A methionine in a loop near the start of the target chain lay among hydrophobic side chains of a nanobody, at one end of a site that continued across neighboring helices. The target was a terminase from Alphaproteobacteria, or possibly one domain of it.

Target sequence: MTRLSEMPQATQAGILCNDPQFQKFAATKSGFRGGQFTAQAAAEYLRTTCKIKSRRDLNTDTDAQTNFNALQTEFDAWRGKIASQR

Starting nanobody: EVQLVESGGGLVRAGGSLRLSCAASLRTSDLKYFVWGWFRQDPGKEREFVAAIFMSDGETSYPDSVKGRFTISKDNARNAVYLQMNNLKPEDTAVYYCAVIDSRRASSGNGYYWGQGTQVTVSS

A model of the two together, with the target as the first chain:
Amino acid sequence: MTRLSEMPQATQAGILCNDPQFQKFAATKSGFRGGQFTAQAAAEYLRTTCKIKSRRDLNTDTDAQTNFNALQTEFDAWRGKIASQR
Amino acid sequence: EVQLVESGGGLVRAGGSLRLSCAASLRTSDLKYFVWGWFRQDPGKEREFVAAIFMSDGETSYPDSVKGRFTISKDNARNAVYLQMNNLKPEDTAVYYCAVIDSRRASSGNGYYWGQGTQVTVSS
């Protein structure tokens, strides 16, 4: 079954940066409540949060992979999916 | 909805090449949200990621098992993607599926659209 987790994390990160909901999440976390980042700004937020220079680093850097997993969990919680399962 | 039509599979000797094609009916206003990919599956095994291309900027991704041998490309005018498979090995034998992933829905487990698959058989 294909889900985000079946693809390399670098690919998952690219999908997130194109997601308007993630773009809004990134802006909110950066102090711009009610704002929405461009895909490019969301990508910068993701790179800074994961402490990487390129999304491809997620394919090989174990610490970055841990940071990315935490970021995905925070995003899911922000969307309310983990708490409600609606 | 998205409808996908694959073609180009077949039987080839090891070391040979094949080119798979996938055409889709996509709305042009939504193209930037889509990721096109190829996956493959042997009977009784989990499906394996093979390649992806981001429609927004053309960035590509491959697993190590095919990197350097397989190339995904896109043709926006024809709403199509291609998978060029070179130096094929018996281990590449599988049903190959074209997929389209809507970035807006993928995080929630939605927005995955699949073709019916095309058989690739690599003989030694």
């Amino acid at each position: 079954m294909t889900r985000l987790s079946e693809m390399p994390q670098a690919t998952q990160a690219g999908i997130l940066c194109n997601d308007p909901q993630f773009q809004k999440f990134a802006a909110t976390k950066s102090g711009f409540r009610g704002g929405q980042f461009t895909a490019q700004a969301a990508a910068e937020y993701l790179r800074t949060t994961c402490k990487i220079k390129s999304r491809r680093d997620l394919n090989t850097d174990t610490d970055a992979q841990t940071n990315f997993n935490a970021l995905q969990t925070e995003f899911d919680a922000w969307r309310g999916k983990i708490a409600s399962q609606r | 909805e998205v409808q996908l039509v694959e073609s180009g599979g077949g039987l080839v000797r090891a070391g040979g090449s094949l080119r798979l094609s996938c055409a889709a009916s996509l709305r042009t206003s939504d193209l930037k949200y889509f990721v096109w990919g190829w996956f493959r599956q042997d009977p009784g095994k989990e499906r394996e990621f093979v390649a992806a291309i981001f429609m927004s900027d053309g960035e590509t991704s491959y697993p190590d098992s095919v990197k350097g041998r397989f190339t995904i490309s896109k043709d926006n005018a024809r709403n199509a993607v291609y998978l060029q498979m070179n130096n094929l090995k018996p281990e590449d034998t599988a049903v190959y599926y074209c997929a389209v992933i809507d970035s807006r829905r993928a995080s929630s487990g939605n927005g995955y659209y699949w073709g019916q698959g095309t058989q690739v058989t690599v003989s030694s």

Structures and outcomes alike were computed rather than measured, with each change in binding reflecting how a variant's modelled interface was rated. Numbering ran sequentially along each chain, not by an antibody scheme.

That methionine, M7, met the nanobody's framework residues F39 and F49 and its CDR3 residue I101. Farther along, binder F54 in CDR2 covered target T11, G14 and I15, binder Y33 in CDR1 rested on target P20, and binder E59 formed a salt bridge with target R55.

The first candidate changed S to Y at position 107 and Y to F at position 112, both in CDR3, and was predicted to bind more tightly than the starting design. S107 had offered only a backbone hydrogen bond to target R79. The tyrosine kept it, packed against target L4, I15, L16 and F75, and hydrogen-bonded to Q72 and the backbone of Q12. A ring tipped with a hydroxyl seemed well suited to this hydrophobic patch with polar partners nearby. F112 gave up a hydrogen bond to the backbone of target L4 and lay against R3, L4 and M7. Neither substitution was isolated, and both were carried into the current lead.

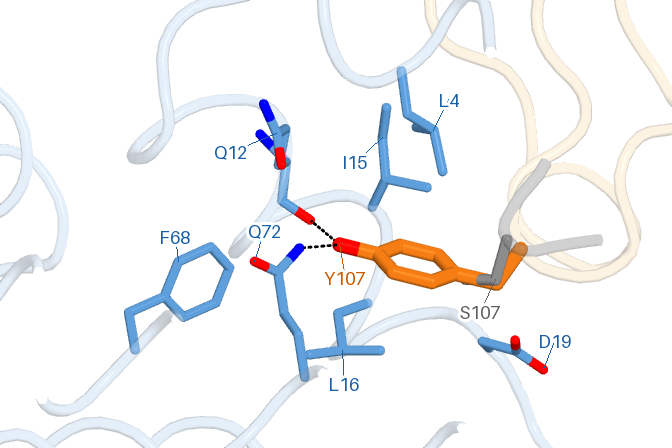
S to Y at position 107, with the old side chain gray, the new one orange, and target residues including L4, Q12, I15, L16 and Q72 blue. Only one of the repeated predictions is pictured each time, with dashes for its possible hydrogen bonds; the text goes by what most predictions agree on, which may be fewer bonds.

With S to F at position 103, in CDR3, predicted affinity fell sharply. The serine had fitted against target I15 and N18, and the candidate could not be placed reliably on the target. A phenyl ring may have been too bulky so close to the helix, though there were no dependable new contacts to confirm this.

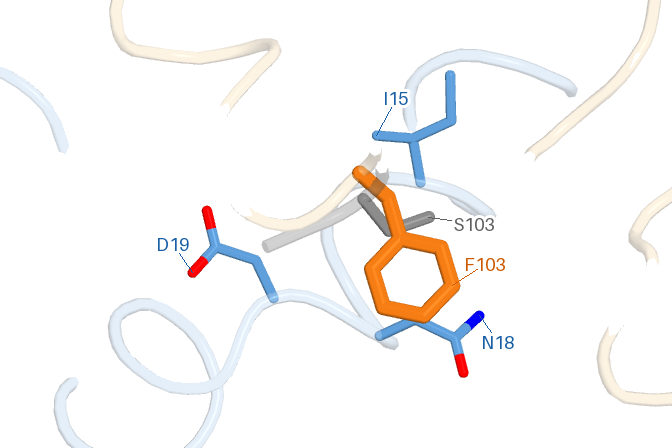
S to F at position 103, beside target I15, N18 and D19.

Combining S to G at position 103 with Y to K at position 107 was strongly disfavored by the calculation. No trustworthy arrangement of the complex emerged. Glycine removed the side chain that had met target I15 and N18, while lysine brought a charge to a position that had faced L4, L16 and F75. Either could have been responsible.

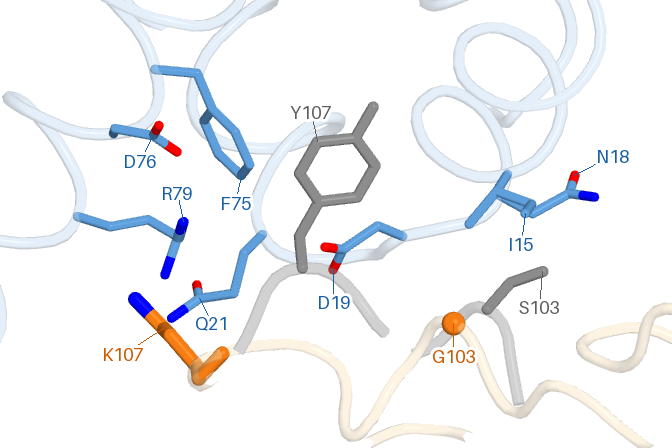
S to G at position 103 and Y to K at position 107, laid onto the earlier design's pose near target I15, N18, F75 and R79.

A candidate carrying S to L at position 103 and Y to V at position 107 was predicted to bind far more weakly than the current lead. Its placement was again uncertain. Valine, although hydrophobic, lacked the tyrosine's reach and its hydroxyl for target Q12 and Q72, and leucine may have crowded target I15 and N18.

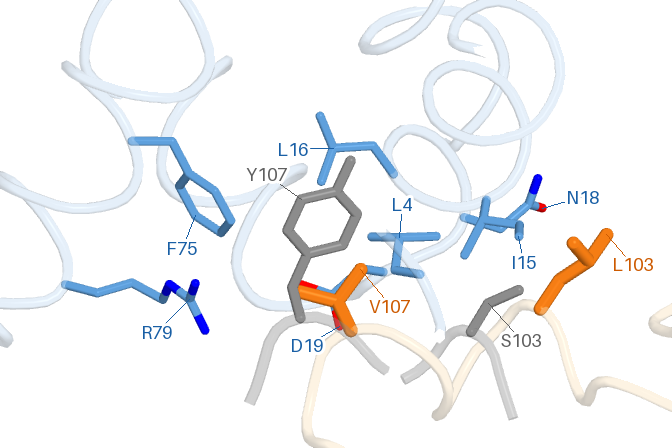
S to L at position 103 and Y to V at position 107, with target L4, I15, L16, N18 and F75.

In CDR2, S to D at position 61 was predicted to improve binding. The serine had made a hydrogen bond to target T11. Aspartate preserved it and added salt bridges to target R55 and R56, so the gain probably came from putting a short, negatively charged side chain beside the arginines without sacrificing the existing bond. D61 joined the current lead.

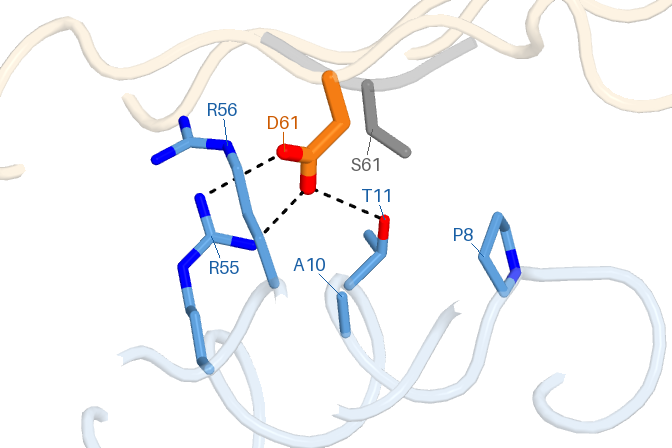
S to D at position 61, near target T11, R55 and R56.

Predicted affinity fell steeply when D to T at position 61 was paired with F to D at position 112. The threonine lost the salt bridges and only grazed target T11, and binder E59 and T60 lost their links to target R56. In the current lead, F112 lay against target R3 and L4, whereas D112 touched R3 and bonded to its backbone but left L4. Lost charge pairing and lost hydrophobic cover could both have contributed.

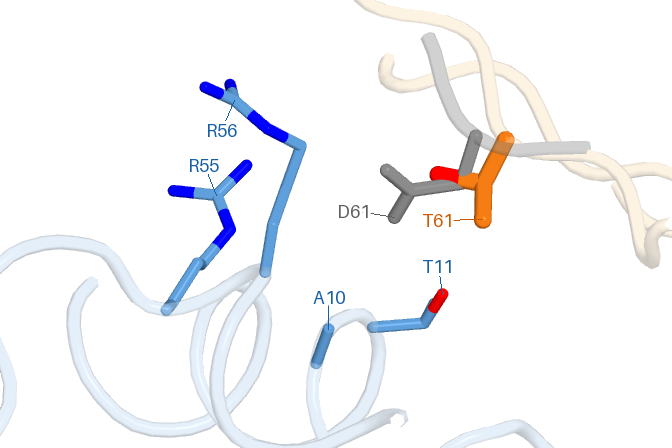
D to T at position 61, with target A10, T11, R55 and R56.

On its own, F to W at position 112 was disfavored by the calculation. Tryptophan kept target L4 and reached T2 and M7, but gave up R3. The larger ring may have sat less comfortably on this segment, although the contacts alone did not explain the decline.

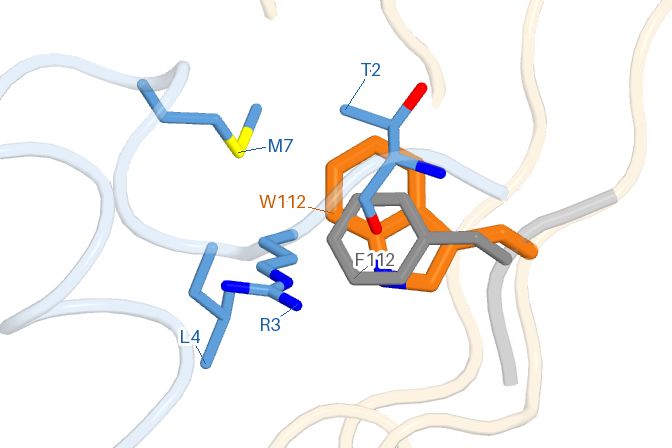
F to W at position 112, beside target T2, R3, L4 and M7.

The substitution of V to L at position 35, in CDR1, was predicted to impair binding. Valine only brushed target I15 in the current lead, while leucine packed against both I15 and M7. Binder F112, however, lost its contact with target R3, which suggested that the added bulk was accommodated at a cost elsewhere.

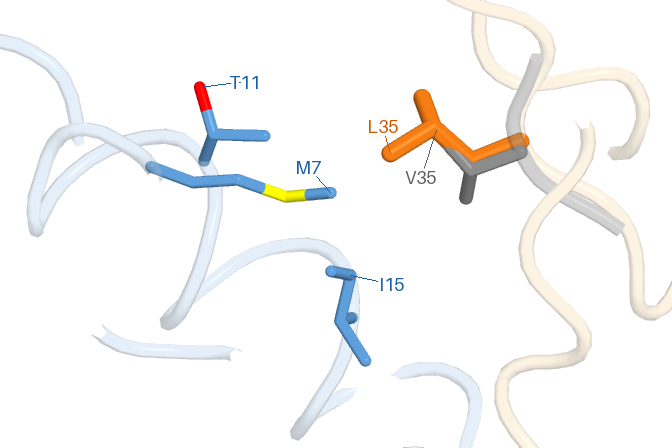
V to L at position 35, near target M7, T11 and I15.

Y to R at position 33, together with F to P at position 112, brought a large fall in predicted affinity. The aromatic rings had covered different parts of the target, Y33 at P20 and F112 at R3 and L4, and without them the candidate had no well-defined binding position. Proline may also have distorted the CDR3 backbone, but the two effects could not be separated.

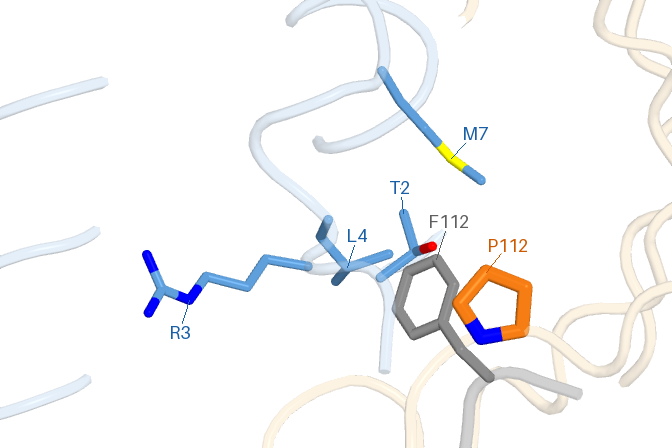
F to P at position 112, with target T2, R3, L4 and M7.

The candidate with K to V at position 32 and F to K at position 112 was predicted to bind more weakly. Position 32, in CDR1, had no lasting contact with the target before or after. K112 only skimmed target R3 and L4, where the ring had packed. A flexible, charged chain seemed a poor partner for an arginine and a leucine, though an indirect effect of V32 remained possible.

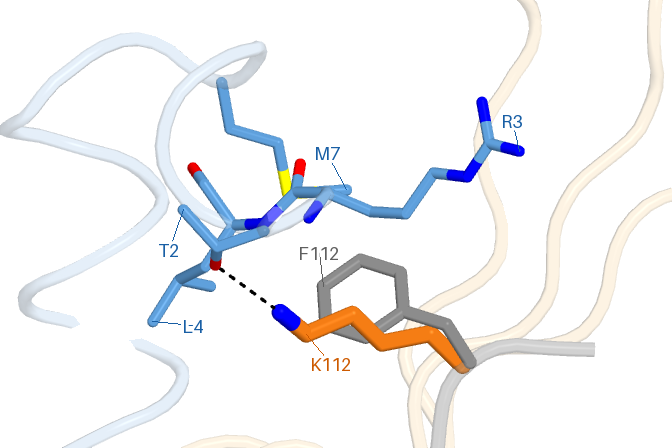
F to K at position 112, near target T2, R3, L4 and M7.

The calculation strongly disfavored I to Y at position 101, in CDR3. Isoleucine had rested on target M7, whereas tyrosine met L4 and I15 instead, and binder F112 lost its own contact with L4. The longer side chain appeared to abandon the methionine and compete for surface that a neighbor already covered.

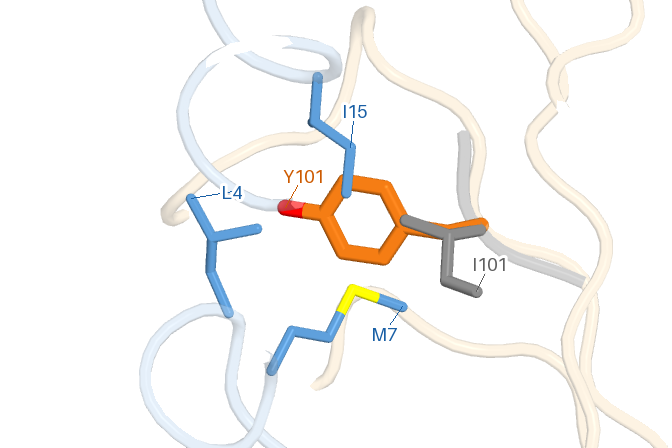
I to Y at position 101, among target L4, M7 and I15.

Changing F to L at position 54 and F to L at position 112 was predicted to impair binding severely. L54 retained target T11 and G14 but no longer reached I15 or R55, and L112 kept only a faint touch on target R3. Binder D57 gained a salt bridge to target R55, but binder D61 lost its bridges and Y33 came away from target P20. The flat rings may therefore have supported contacts beyond their own.

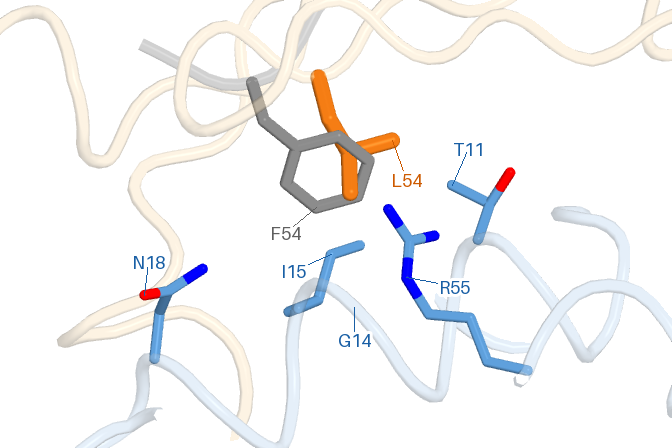
F to L at position 54, with target T11, G14, I15 and R55.

I to V at position 101 and S to G at position 103 gave a candidate predicted to bind much more weakly. Both substitutions trimmed CDR3 side chains, and their packing on target M7, I15 and N18 dwindled to glancing contact. Binder Y33 also left target P20, and binder S56 lost a hydrogen bond to target N18. The smaller residues probably left the loop too loosely fitted.

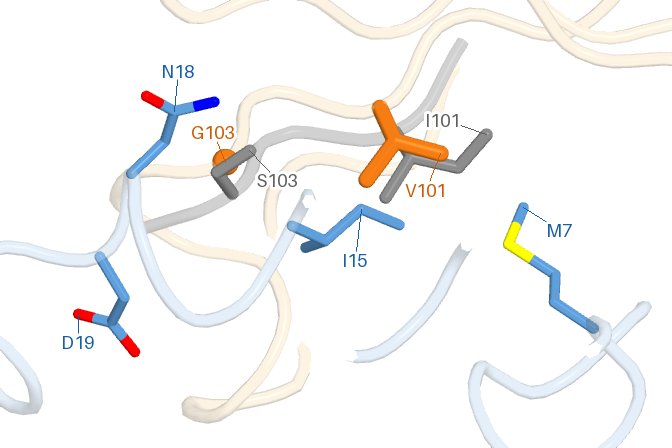
I to V at position 101 and S to G at position 103, beside target M7, I15, N18 and D19.

For Y to L at position 33 with S to L at position 108, predicted affinity fell far below that of the current lead. L33 met target N18 in place of P20, giving up the often favorable pairing of an aromatic ring with proline. In CDR3, L108 lay against target R79, to which the serine had hydrogen-bonded. The share owed to each substitution was unresolved.

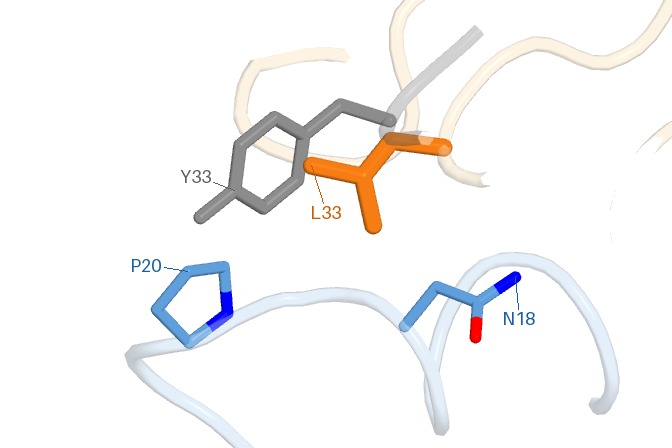
Y to L at position 33, near target N18 and P20.

W to F at position 36 with S to A at position 108 was favored by the calculation. Position 36, in CDR1, made no persistent target contact with either ring. A108 lost the serine's hydrogen bond and scarcely reached target R79, and the bond from binder S56 to target N18 also disappeared. The contacts did not account for the gain, though they suggested that these bonds were dispensable. Both substitutions entered the current lead.

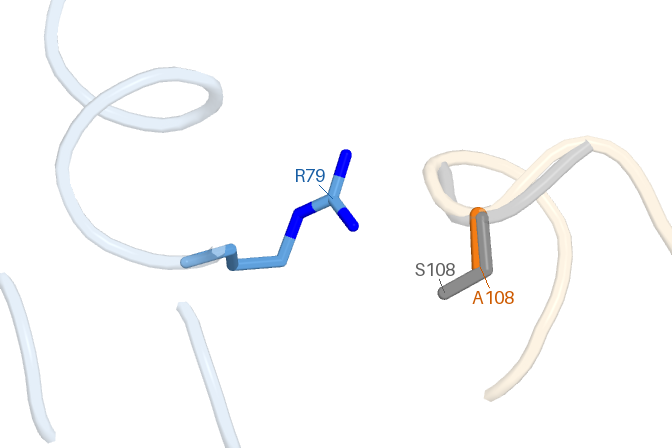
S to A at position 108, beside target R79.

Made alone, F to L at position 112 was predicted to impair binding. Leucine touched target T2 and R3 but not L4, while binder I101 gained contact with target I15. Hydrophobic character by itself was apparently insufficient here, and the shape of the phenyl ring seemed to matter.

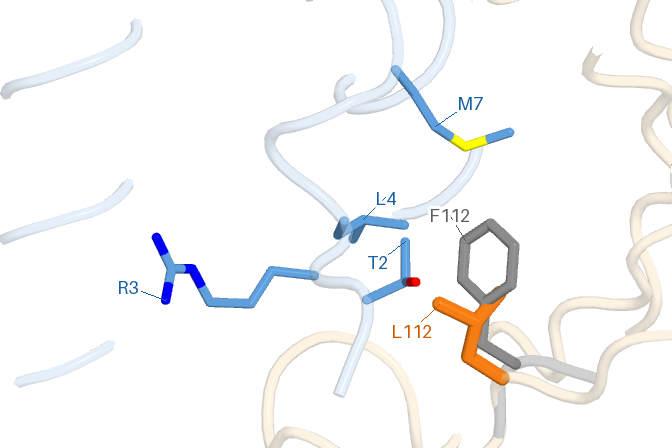
F to L at position 112, with target T2, R3, L4 and M7.

The best design overall carried W to F at position 36, S to D at position 61, S to Y at position 107, S to A at position 108 and Y to F at position 112. Its interface was modelled with confidence, and it was predicted to bind far more tightly than the starting nanobody.

Final nanobody: EVQLVESGGGLVRAGGSLRLSCAASLRTSDLKYFVFGWFRQDPGKEREFVAAIFMSDGETDYPDSVKGRFTISKDNARNAVYLQMNNLKPEDTAVYYCAVIDSRRAYAGNGFYWGQGTQVTVSS

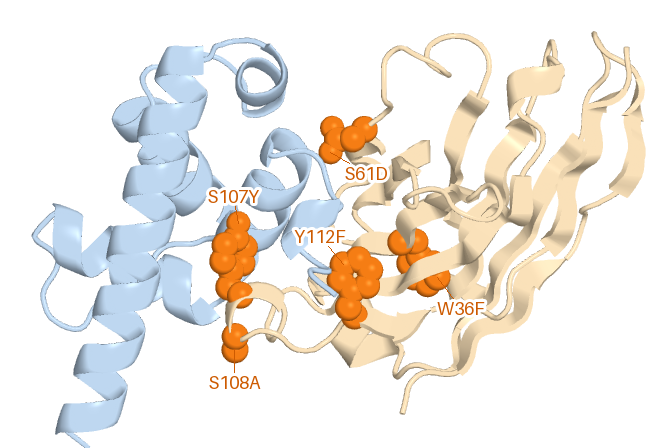
The whole final complex, with the target pale blue, the binder pale orange, and side chains that differ from the start as orange spheres.

The predictions favored a binder with tyrosine at 107 for the target's patch of L4, I15, L16 and F75, and with acidic residues at 59 and 61 facing target R55 and R56. They also favored keeping binder Y33 on target P20, F54 along the helix bearing T11 and I15, and isoleucine at 101 against M7, although the evidence for positions 33, 54 and 107 came only from paired substitutions. Phenylalanine suited position 112, beside target R3 and L4, better than tryptophan or leucine did, and serine suited 103, beside target N18. Binder F36 and A108 were favored together for reasons that stayed unclear. The changes to avoid were extra bulk at 35, 101 or 103 and, judging from combinations, trimming 101 and 103, lysine or valine at 107, and a charge or proline at 112.